# Tuning an antibody Fv against a CENP-V/GFA domain-containing protein

A surface that mixes charged and hydrophobic side chains poses two problems at once: a binder has to cover the oily groups while finding partners for any charges it takes away from water. This site on a CENP-V/GFA domain-containing protein from Alphaproteobacteria offered such a mixture, with aromatic and aliphatic residues along its strands and several charges in the neighbouring loops.

Target sequence: MHIDGACQCGKITYDAEVDPQDVAICHCTDCQRLTGTAYRVTVSAQRSRFHITSGEPKLYVKTADNGRRRLQFFCSDCGSPIYTTGEDEDAEQVGIRLGTVNQRQEL

Starting Fv: VH: EVQLVQSGGDLVQPGGSLRLSCAVSGFTFSDHYMTWVRQAPGRGLEWVSLISPVGKLYYADSVKGRFTISRDNSKNTLYLQMNSLRVEDTAVYYCARMGLSRVPIGGIDYWGQGTLVTVSS VL: DIQMTQSPSALSASVGDRVTITCQASQDIKNYLNWYQQKPGKAPKLLIYDASRLQTGVPSRFSGGGSGTDFTFTISSLQPEDIATYYCHQTKSFRTTFGQGTKVELK

Co-folded model of the target and the binder:
Amino acid sequence: MHIDGACQCGKITYDAEVDPQDVAICHCTDCQRLTGTAYRVTVSAQRSRFHITSGEPKLYVKTADNGRRRLQFFCSDCGSPIYTTGEDEDAEQVGIRLGTVNQRQEL
Amino acid sequence: EVQLVQSGGDLVQPGGSLRLSCAVSGFTFSDHYMTWVRQAPGRGLEWVSLISPVGKLYYADSVKGRFTISRDNSKNTLYLQMNSLRVEDTAVYYCARMGLSRVPIGGIDYWGQGTLVTVSS
Amino acid sequence: DIQMTQSPSALSASVGDRVTITCQASQDIKNYLNWYQQKPGKAPKLLIYDASRLQTGVPSRFSGGGSGTDFTFTISSLQPEDIATYYCHQTKSFRTTFGQGTKVELK
């Protein structure tokens, strides 16, 4: 399924190919703090099928309890979270924040 | 107005040491993967080293153990410390920024002006 | 490491000619391939990223294609200002590598 998305102010835009059945919800306290909501919703894309088409997202590096790091990208102007990915070169997935997806009603 | 301004190139003898600097402006330095690429006279481009935003270091086999990439985010400066220099290290050295259009690294979207390092007796 | 092999190493063409350069990777790099133009005494300039996506400000006569191990770079109608050396570059690995370059000259 082809999607595109943007942050609230429109500075950051992207396109991707996603599986509509690959939507994840997380209720952990870290996800609550990072999103400012009761839960986080992401749709997954393969890294090779996700592309920033405009703008440069700001990076936040989150270190998990096991020492693994997640790269979390958001818009520095409006604060919209955009996506997350692993730090390793062989990471295969990105987690796109559902709220920025233009097709979010179809997911 | 992204700028990468290089300094530190010189003529050195084999076995010598040299530190290259790359002062950056016009972007959030701490967010980017940074790289060094060199070009020997009349030759093609050769990747030398890469540093991640979180400080992971990668080196070409030809320089591993002799060169050290580092960054100082408070000074917006990328460094390459070159030790045990050899004649085959003679090249123009470019500092460069990996673009964010691709996850986690894209193509090199901005390059410094290049700095010549000459290693000869 | 992933080896990148360009062909040809040099070519001569007339203004208006279609120019094609190929690049072969030693292993599957999906679409993590970039193309650069370099003129003598200057730093390289990014033209194409993600195998086929045109960098901002690059004329539409430049294009790229392919995936996996076999890639092409095309100038649809050669202009005098396109005389340069062109490099392919893989970023599938953080240990990125370049092709040996292709020098394009006027006939």

All structures and shifts in binding described here were computed, not measured. Each variant was made from the working design, the best one up to that point, and compared with it. The prefixes H: and L: mark the antibody's heavy and light chains, and target residues have no prefix. Numbering is sequential along each chain.

## 1. H:Lys56→Tyr

Changing H:Lys56 to tyrosine was predicted to diminish binding sharply. This CDR-H2 lysine had rested against Glu87 and formed salt bridges with both Glu87 and Asp88. The variant could not be placed reliably on the target, so its contacts were uncertain, but a neutral ring was probably a poor substitute for a positive charge beside two carboxylates. The lysine stayed.

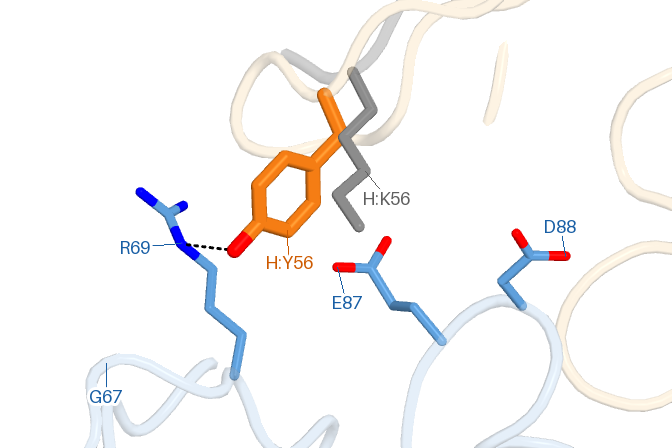
H:Lys56→Tyr near Arg69, Glu87 and Asp88, with the old side chain in gray, the new one in orange and target residues in blue. Only one of the repeated predictions is pictured each time, with dashes for its possible hydrogen bonds; only those that persist from model to model count as bonds in the text.

## 2. H:Ser101→Asn

With H:Ser101→Asn in CDR-H3, predicted affinity stayed about level. The serine had shared a backbone-to-backbone hydrogen bond with Ile52, whereas asparagine only grazed His51 and Ile52. That bond apparently contributed little, or its loss was offset. The change was not adopted.

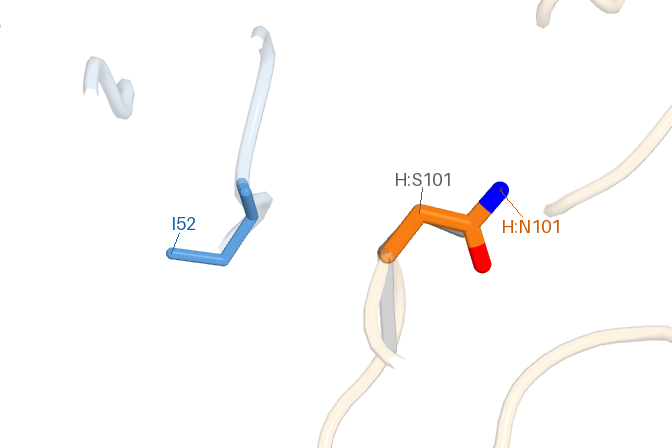
H:Ser101→Asn beside the target's Ile52.

## 3. H:Val54→Asp

The H:Val54→Asp variant ranked far lower. Valine in CDR-H2 had nestled against Val61 and Arg69, and no dependable binding geometry emerged with aspartate. Although a nearby arginine might seem to invite an acid, the cost of stripping water from a carboxylate next to Val61 plausibly outweighed any attraction. Valine was retained.

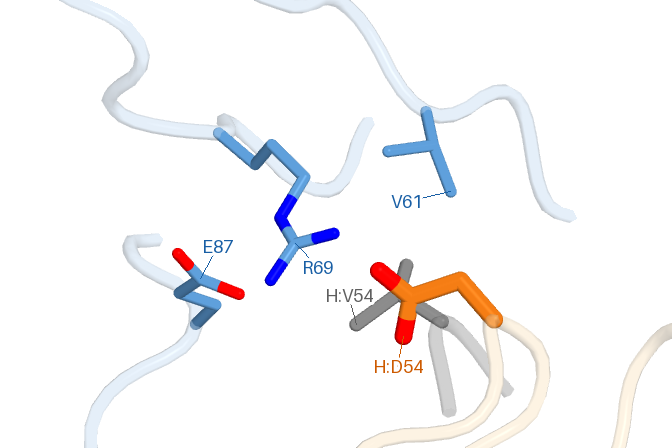
H:Val54→Asp laid onto the earlier design's pose, with Val61, Arg69 and Glu87.

## 4. L:Tyr32→Asp

Predicted binding was weaker after L:Tyr32→Asp in CDR-L1. Tyrosine had lain against Ser48 and hydrogen-bonded to its backbone, while aspartate formed a salt bridge with Arg47. CDR-H3 picked up some contacts, but H:Val103 lost touch with Val94, and H:Lys56 lost its bridge to Glu87. The new ion pair seemingly did not repay these losses, and tyrosine stayed.

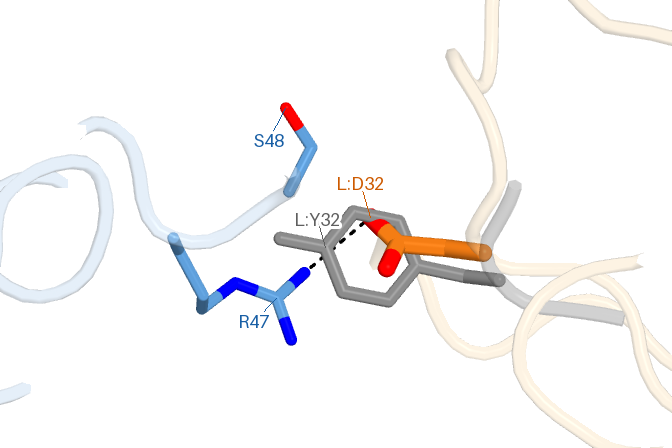
L:Tyr32→Asp with the target's Arg47 and Ser48.

## 5. L:Arg53→Leu

Predicted affinity fell with L:Arg53→Leu in CDR-L2. Leucine preserved the arginine's packing against His51 but could not replace its salt bridge with Asp15. Elsewhere, the L:Thr91 backbone gained a hydrogen bond to Arg47, and H:Lys56 lost its bridge to Glu87. The missing charge pairs offered a likely explanation, and the change was dropped.

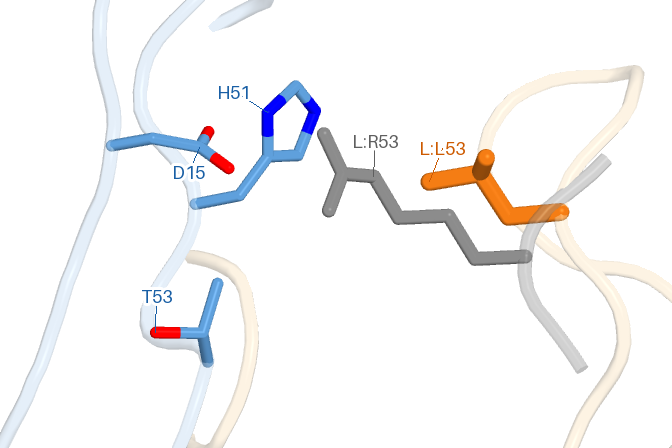
L:Arg53→Leu among Asp15, His51 and Thr53.

## 6. L:Lys30→His

Replacing L:Lys30 in CDR-L1 with histidine gave a variant that ranked lower. Both side chains touched Ser48, but only lysine formed a salt bridge with Glu92, as might be expected when histidine is shorter and mostly neutral. The hydrogen bond from L:Asp50 to His51 also disappeared, so either loss could have mattered. Lysine was kept.

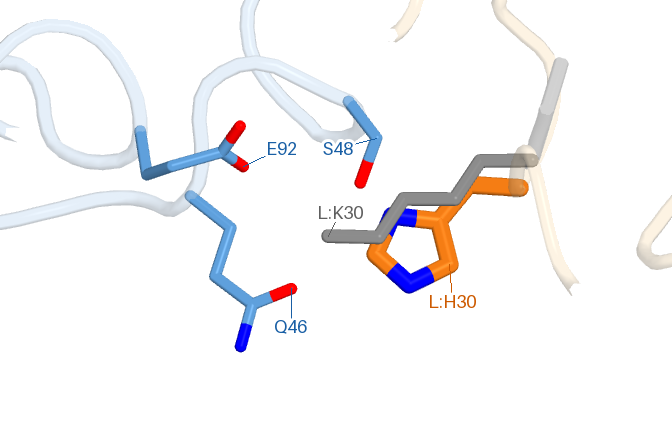
L:Lys30→His near Gln46, Ser48 and Glu92.

## 7. L:Tyr32→Trp and L:Phe94→Tyr

Together, L:Tyr32→Trp and L:Phe94→Tyr were predicted to diminish binding. Tryptophan covered Arg47 and Ser48 but gave up the hydrogen bond to the Ser48 backbone. In CDR-L3, the new tyrosine kept the contacts with Glu89 and traded packing against Asp88 for a hydrogen bond to the Glu87 backbone. L:Asp50 also lost its bond to His51. Neither change could be blamed alone, and the pair was set aside.

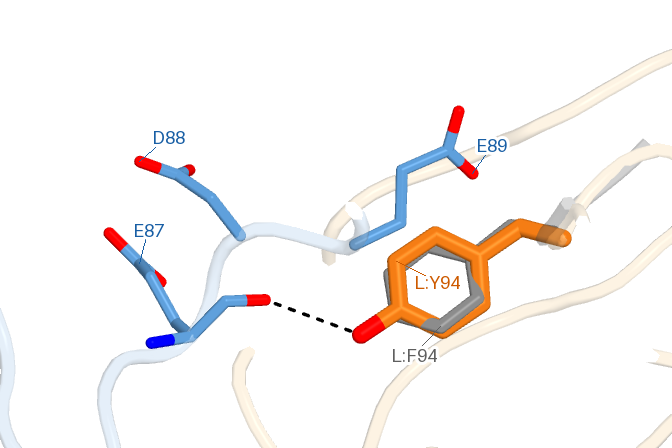
L:Phe94→Tyr beside Glu87, Asp88 and Glu89.

## 8. H:Asp31→His

Predicted affinity fell steeply with H:Asp31→His. This CDR-H1 aspartate had formed a salt bridge with Lys58, leaned on Leu59 and hydrogen-bonded to the Leu59 backbone. The histidine complex was too uncertain to interpret. A small acid probably suited the adjoining lysine and backbone in a way that a bulkier ring could not, and aspartate remained.

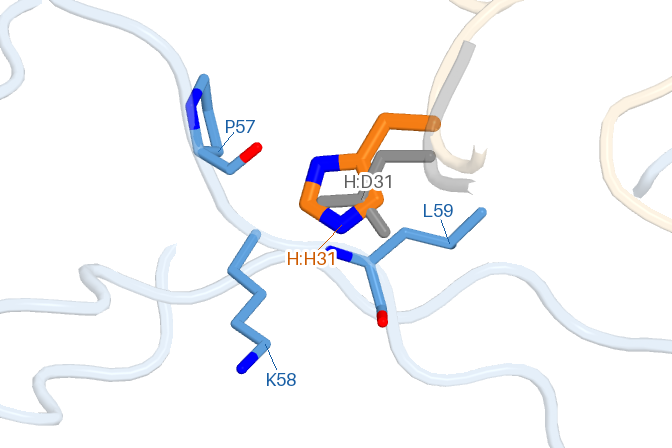
H:Asp31→His with Pro57, Lys58 and Leu59.

## 9. H:Arg102→Phe

H:Arg102→Phe left predicted binding essentially unchanged. The CDR-H3 arginine had sat against Ser48, whereas phenylalanine merely brushed Phe50, and neighbouring H:Val103 lost its contact with Val94. Tolerance of such different chemistry suggested that the arginine contributed little in this setting. The working design was left as it was.

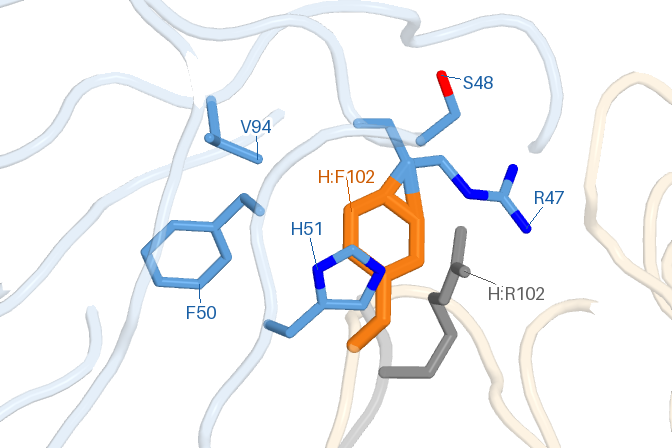
H:Arg102→Phe among Arg47, Ser48, Phe50, His51 and Val94.

## 10. L:Arg53→His

The L:Arg53→His variant ranked lower. Like leucine, histidine maintained contact with His51 and forfeited the salt bridge to Asp15. Two dissimilar replacements had now shared the same loss and the same outcome, strengthening the inference that arginine's charge and reach were useful here. Arginine stayed.

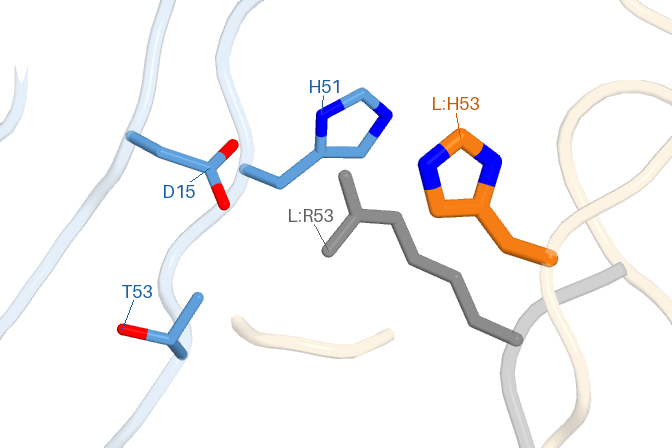
L:Arg53→His near Asp15, His51 and Thr53.

## 11. L:Asn31→Asp

L:Asn31→Asp in CDR-L1 was predicted to boost binding. Asparagine had hydrogen-bonded to the Ser48 backbone, while aspartate bonded to His51, taking over that role from L:Asp50. H:Arg102 gained packing against His51 and a hydrogen bond to the Phe50 backbone, although L:Phe94 lost contact with Asp88.

A carboxylate is about the size of an amide but is a stronger hydrogen-bond acceptor, which may have made it the better partner for histidine. This variant became the working design.

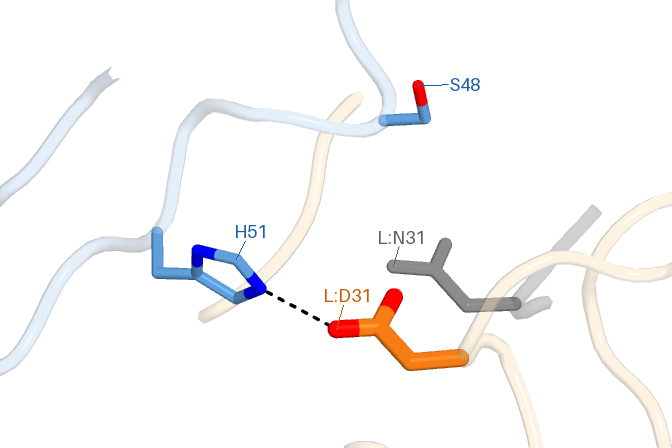
L:Asn31→Asp with the target's Ser48 and His51.

## 12. L:Phe94→Gly

With L:Phe94→Gly, predicted binding was weaker. Phenylalanine had packed against Glu89 and hydrogen-bonded to it through its own backbone, but glycine made no lasting contact. H:Lys56 also let go of Glu87. Glycine has the same backbone bonding groups, so the ring may have helped to hold them in position. Phenylalanine was retained.

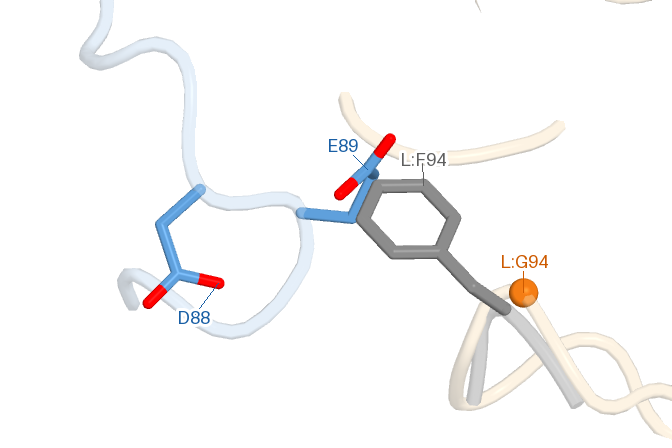
L:Phe94→Gly beside Asp88 and Glu89.

## 13. H:His32→Arg

Predicted affinity rose with H:His32→Arg in CDR-H1. Histidine had scarcely reached Glu56, whereas the longer, positive arginine formed a salt bridge with it, replacing the one from H:Arg97. H:Thr28 gained a hydrogen bond to Lys58, and H:Leu100 gained a backbone hydrogen bond to Glu56 and packing against Phe73. In exchange, H:Asp31 lost its bond to the Leu59 backbone and H:Lys56 its packing against Glu87.

Since Glu56 had only switched salt-bridge partners, the benefit may have come partly from the surrounding contacts. The change joined L:Asp31 in the working design.

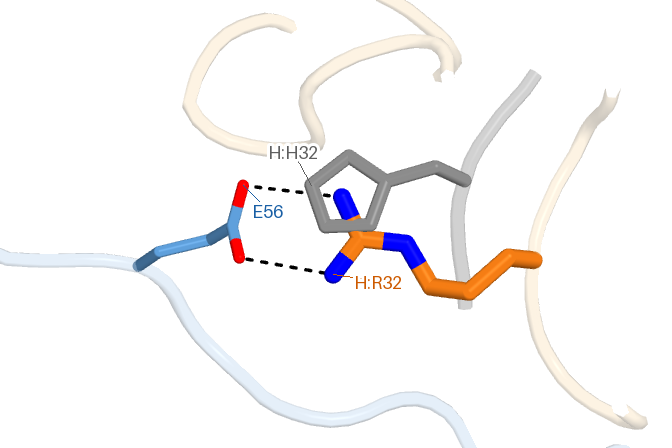
H:His32→Arg beside the target's Glu56.

## 14. H:Val103→Asp

H:Val103→Asp made predicted binding much weaker. This CDR-H3 valine had fitted among Arg47, Phe50, Tyr83 and Val94, and the variant yielded no trustworthy model of the complex. As at H:Val54, an acid probably could not tolerate largely nonpolar surroundings, even with an arginine nearby. Valine stayed.

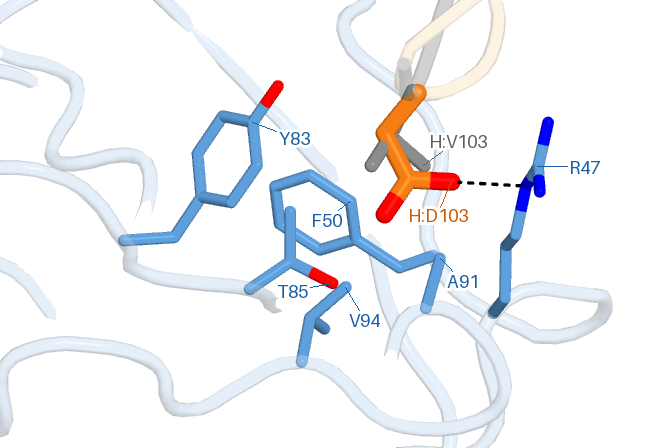
H:Val103→Asp among Arg47, Phe50, Tyr83, Thr85 and Val94.

## 15. H:Ser101→Asn and L:Tyr32→Trp

The variant combining H:Ser101→Asn with L:Tyr32→Trp ranked higher. By this stage, the serine was hydrogen-bonded to the Gly55 backbone, and asparagine replaced that bond with glancing contacts to Ile52, Gly55 and Glu56. The tyrosine had been only skimming Arg47 and Ser48, whereas tryptophan's broader ring settled against both.

Unlike in variant 7, tyrosine had no hydrogen bond left to lose, which may have made tryptophan a better trade. However, neither change was tested alone in this background, so the credit belonged to the pair. Both were carried forward.

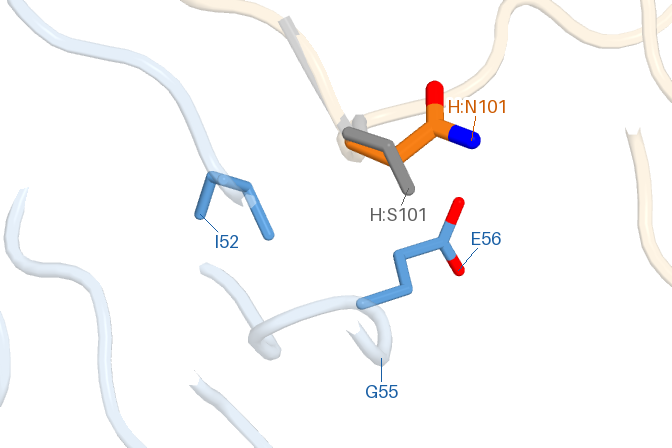
H:Ser101→Asn near Ile52, Gly55 and Glu56.

## 16. H:Arg32→His

Predicted affinity fell sharply with H:Arg32→His. The salt bridge to Glu56 dwindled to a faint contact, and H:Arg97 resumed pairing with that acid. Despite some new packing elsewhere, H:Thr28 lost Lys58, H:Leu100 lost Phe73 and H:Pro104 lost Arg47. This reversal supported the idea that H:Arg32 organized contacts beyond its own, and the arginine was kept.

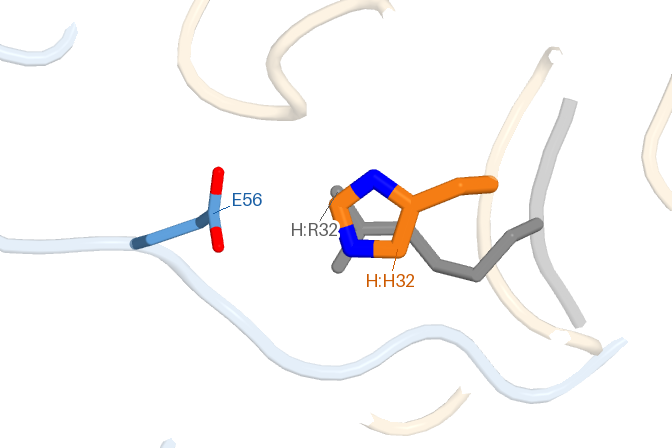
H:Arg32→His with the target's Glu56.

## 17. H:Arg32→Thr and H:Asp109→Ser

Pairing H:Arg32→Thr with H:Asp109→Ser was predicted to diminish binding greatly. Serine removed a CDR-H3 negative charge that had been close to Glu56, while threonine removed the salt bridge to it. Neither new residue held a stable target contact. The antibody shifted, gaining contacts with Leu59, Leu71 and Asp88 but losing others with Glu56, Lys58 and Glu87.

Given variant 16, losing arginine was a likely cause, though the effect of serine alone remained unknown. Neither change was adopted.

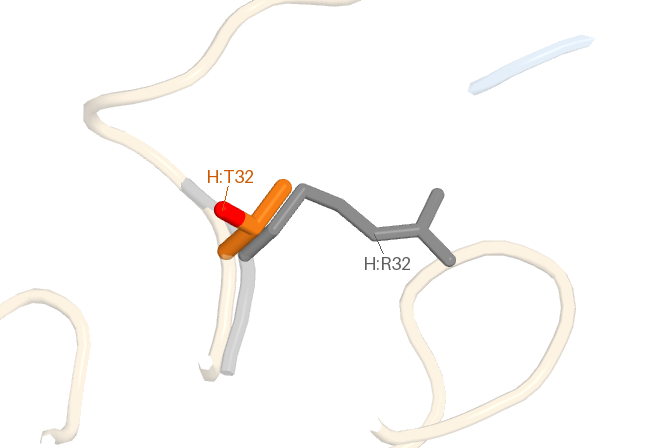
H:Arg32→Thr with the old binder laid onto the new pose and no target residue close enough to be drawn.

## 18. L:Asp31→Asn

The L:Asp31→Asn variant ranked far lower. Aspartate had both touched and hydrogen-bonded to His51, while asparagine returned to the Ser48 backbone. Several starting contacts reappeared in the heavy chain, but H:Thr28 lost its bond to Lys58 and H:Leu100 lost its bond to Glu56 and its packing against Phe73. This small light-chain difference thus seemed to affect how the whole Fv sat. Aspartate stayed.

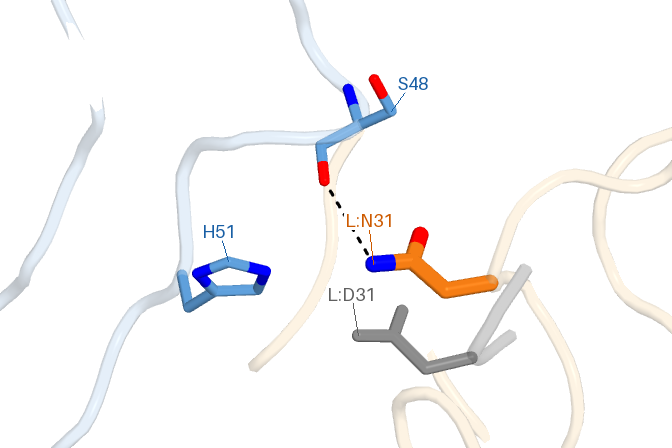
L:Asp31→Asn beside Ser48 and His51.

## The final design and what this target wants

The best design was variant 15, which carried L:Asn31→Asp, L:Tyr32→Trp, H:His32→Arg and H:Ser101→Asn. It ranked far higher than the starting Fv, and its interface was predicted with confidence.

Final Fv: VH: EVQLVQSGGDLVQPGGSLRLSCAVSGFTFSDRYMTWVRQAPGRGLEWVSLISPVGKLYYADSVKGRFTISRDNSKNTLYLQMNSLRVEDTAVYYCARMGLNRVPIGGIDYWGQGTLVTVSS VL: DIQMTQSPSALSASVGDRVTITCQASQDIKDWLNWYQQKPGKAPKLLIYDASRLQTGVPSRFSGGGSGTDFTFTISSLQPEDIATYYCHQTKSFRTTFGQGTKVELK

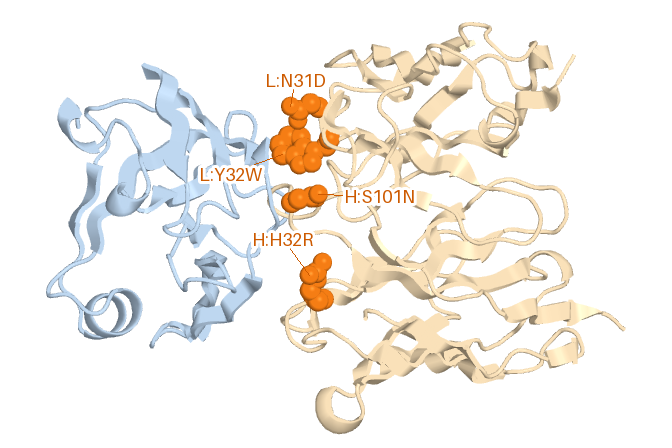
The whole final complex, with the target in pale blue, the binder in pale orange and side chains that differ from the start as orange spheres.

The predictions favored compact hydrophobic side chains at two places: H:Val103 against Arg47, Tyr83, Thr85 and Val94, and H:Val54 against Val61 and Arg69. Around them, they favored complementary charges, with H:Asp31 facing Lys58, H:Arg32 reaching Glu56, and H:Lys56 pairing with Glu87 and Asp88.

On the light chain, the preference was for an acid at L:Asp31 to engage His51, and for aromatic rings at L:Trp32, over Arg47 and Ser48, and at L:Phe94, against Glu89. The long, positive L:Lys30 and L:Arg53 also outranked their replacements, although their initial salt bridges were absent from the final model. H:Ser101 and H:Arg102 each tolerated the one substitution tried.

The changes to avoid, by these predictions, were putting an acid at either valine, exchanging a paired charge for a neutral side chain, and stripping away the light chain's contacting rings. A nearby arginine was not reason enough to introduce aspartate where the existing residue supplied packing.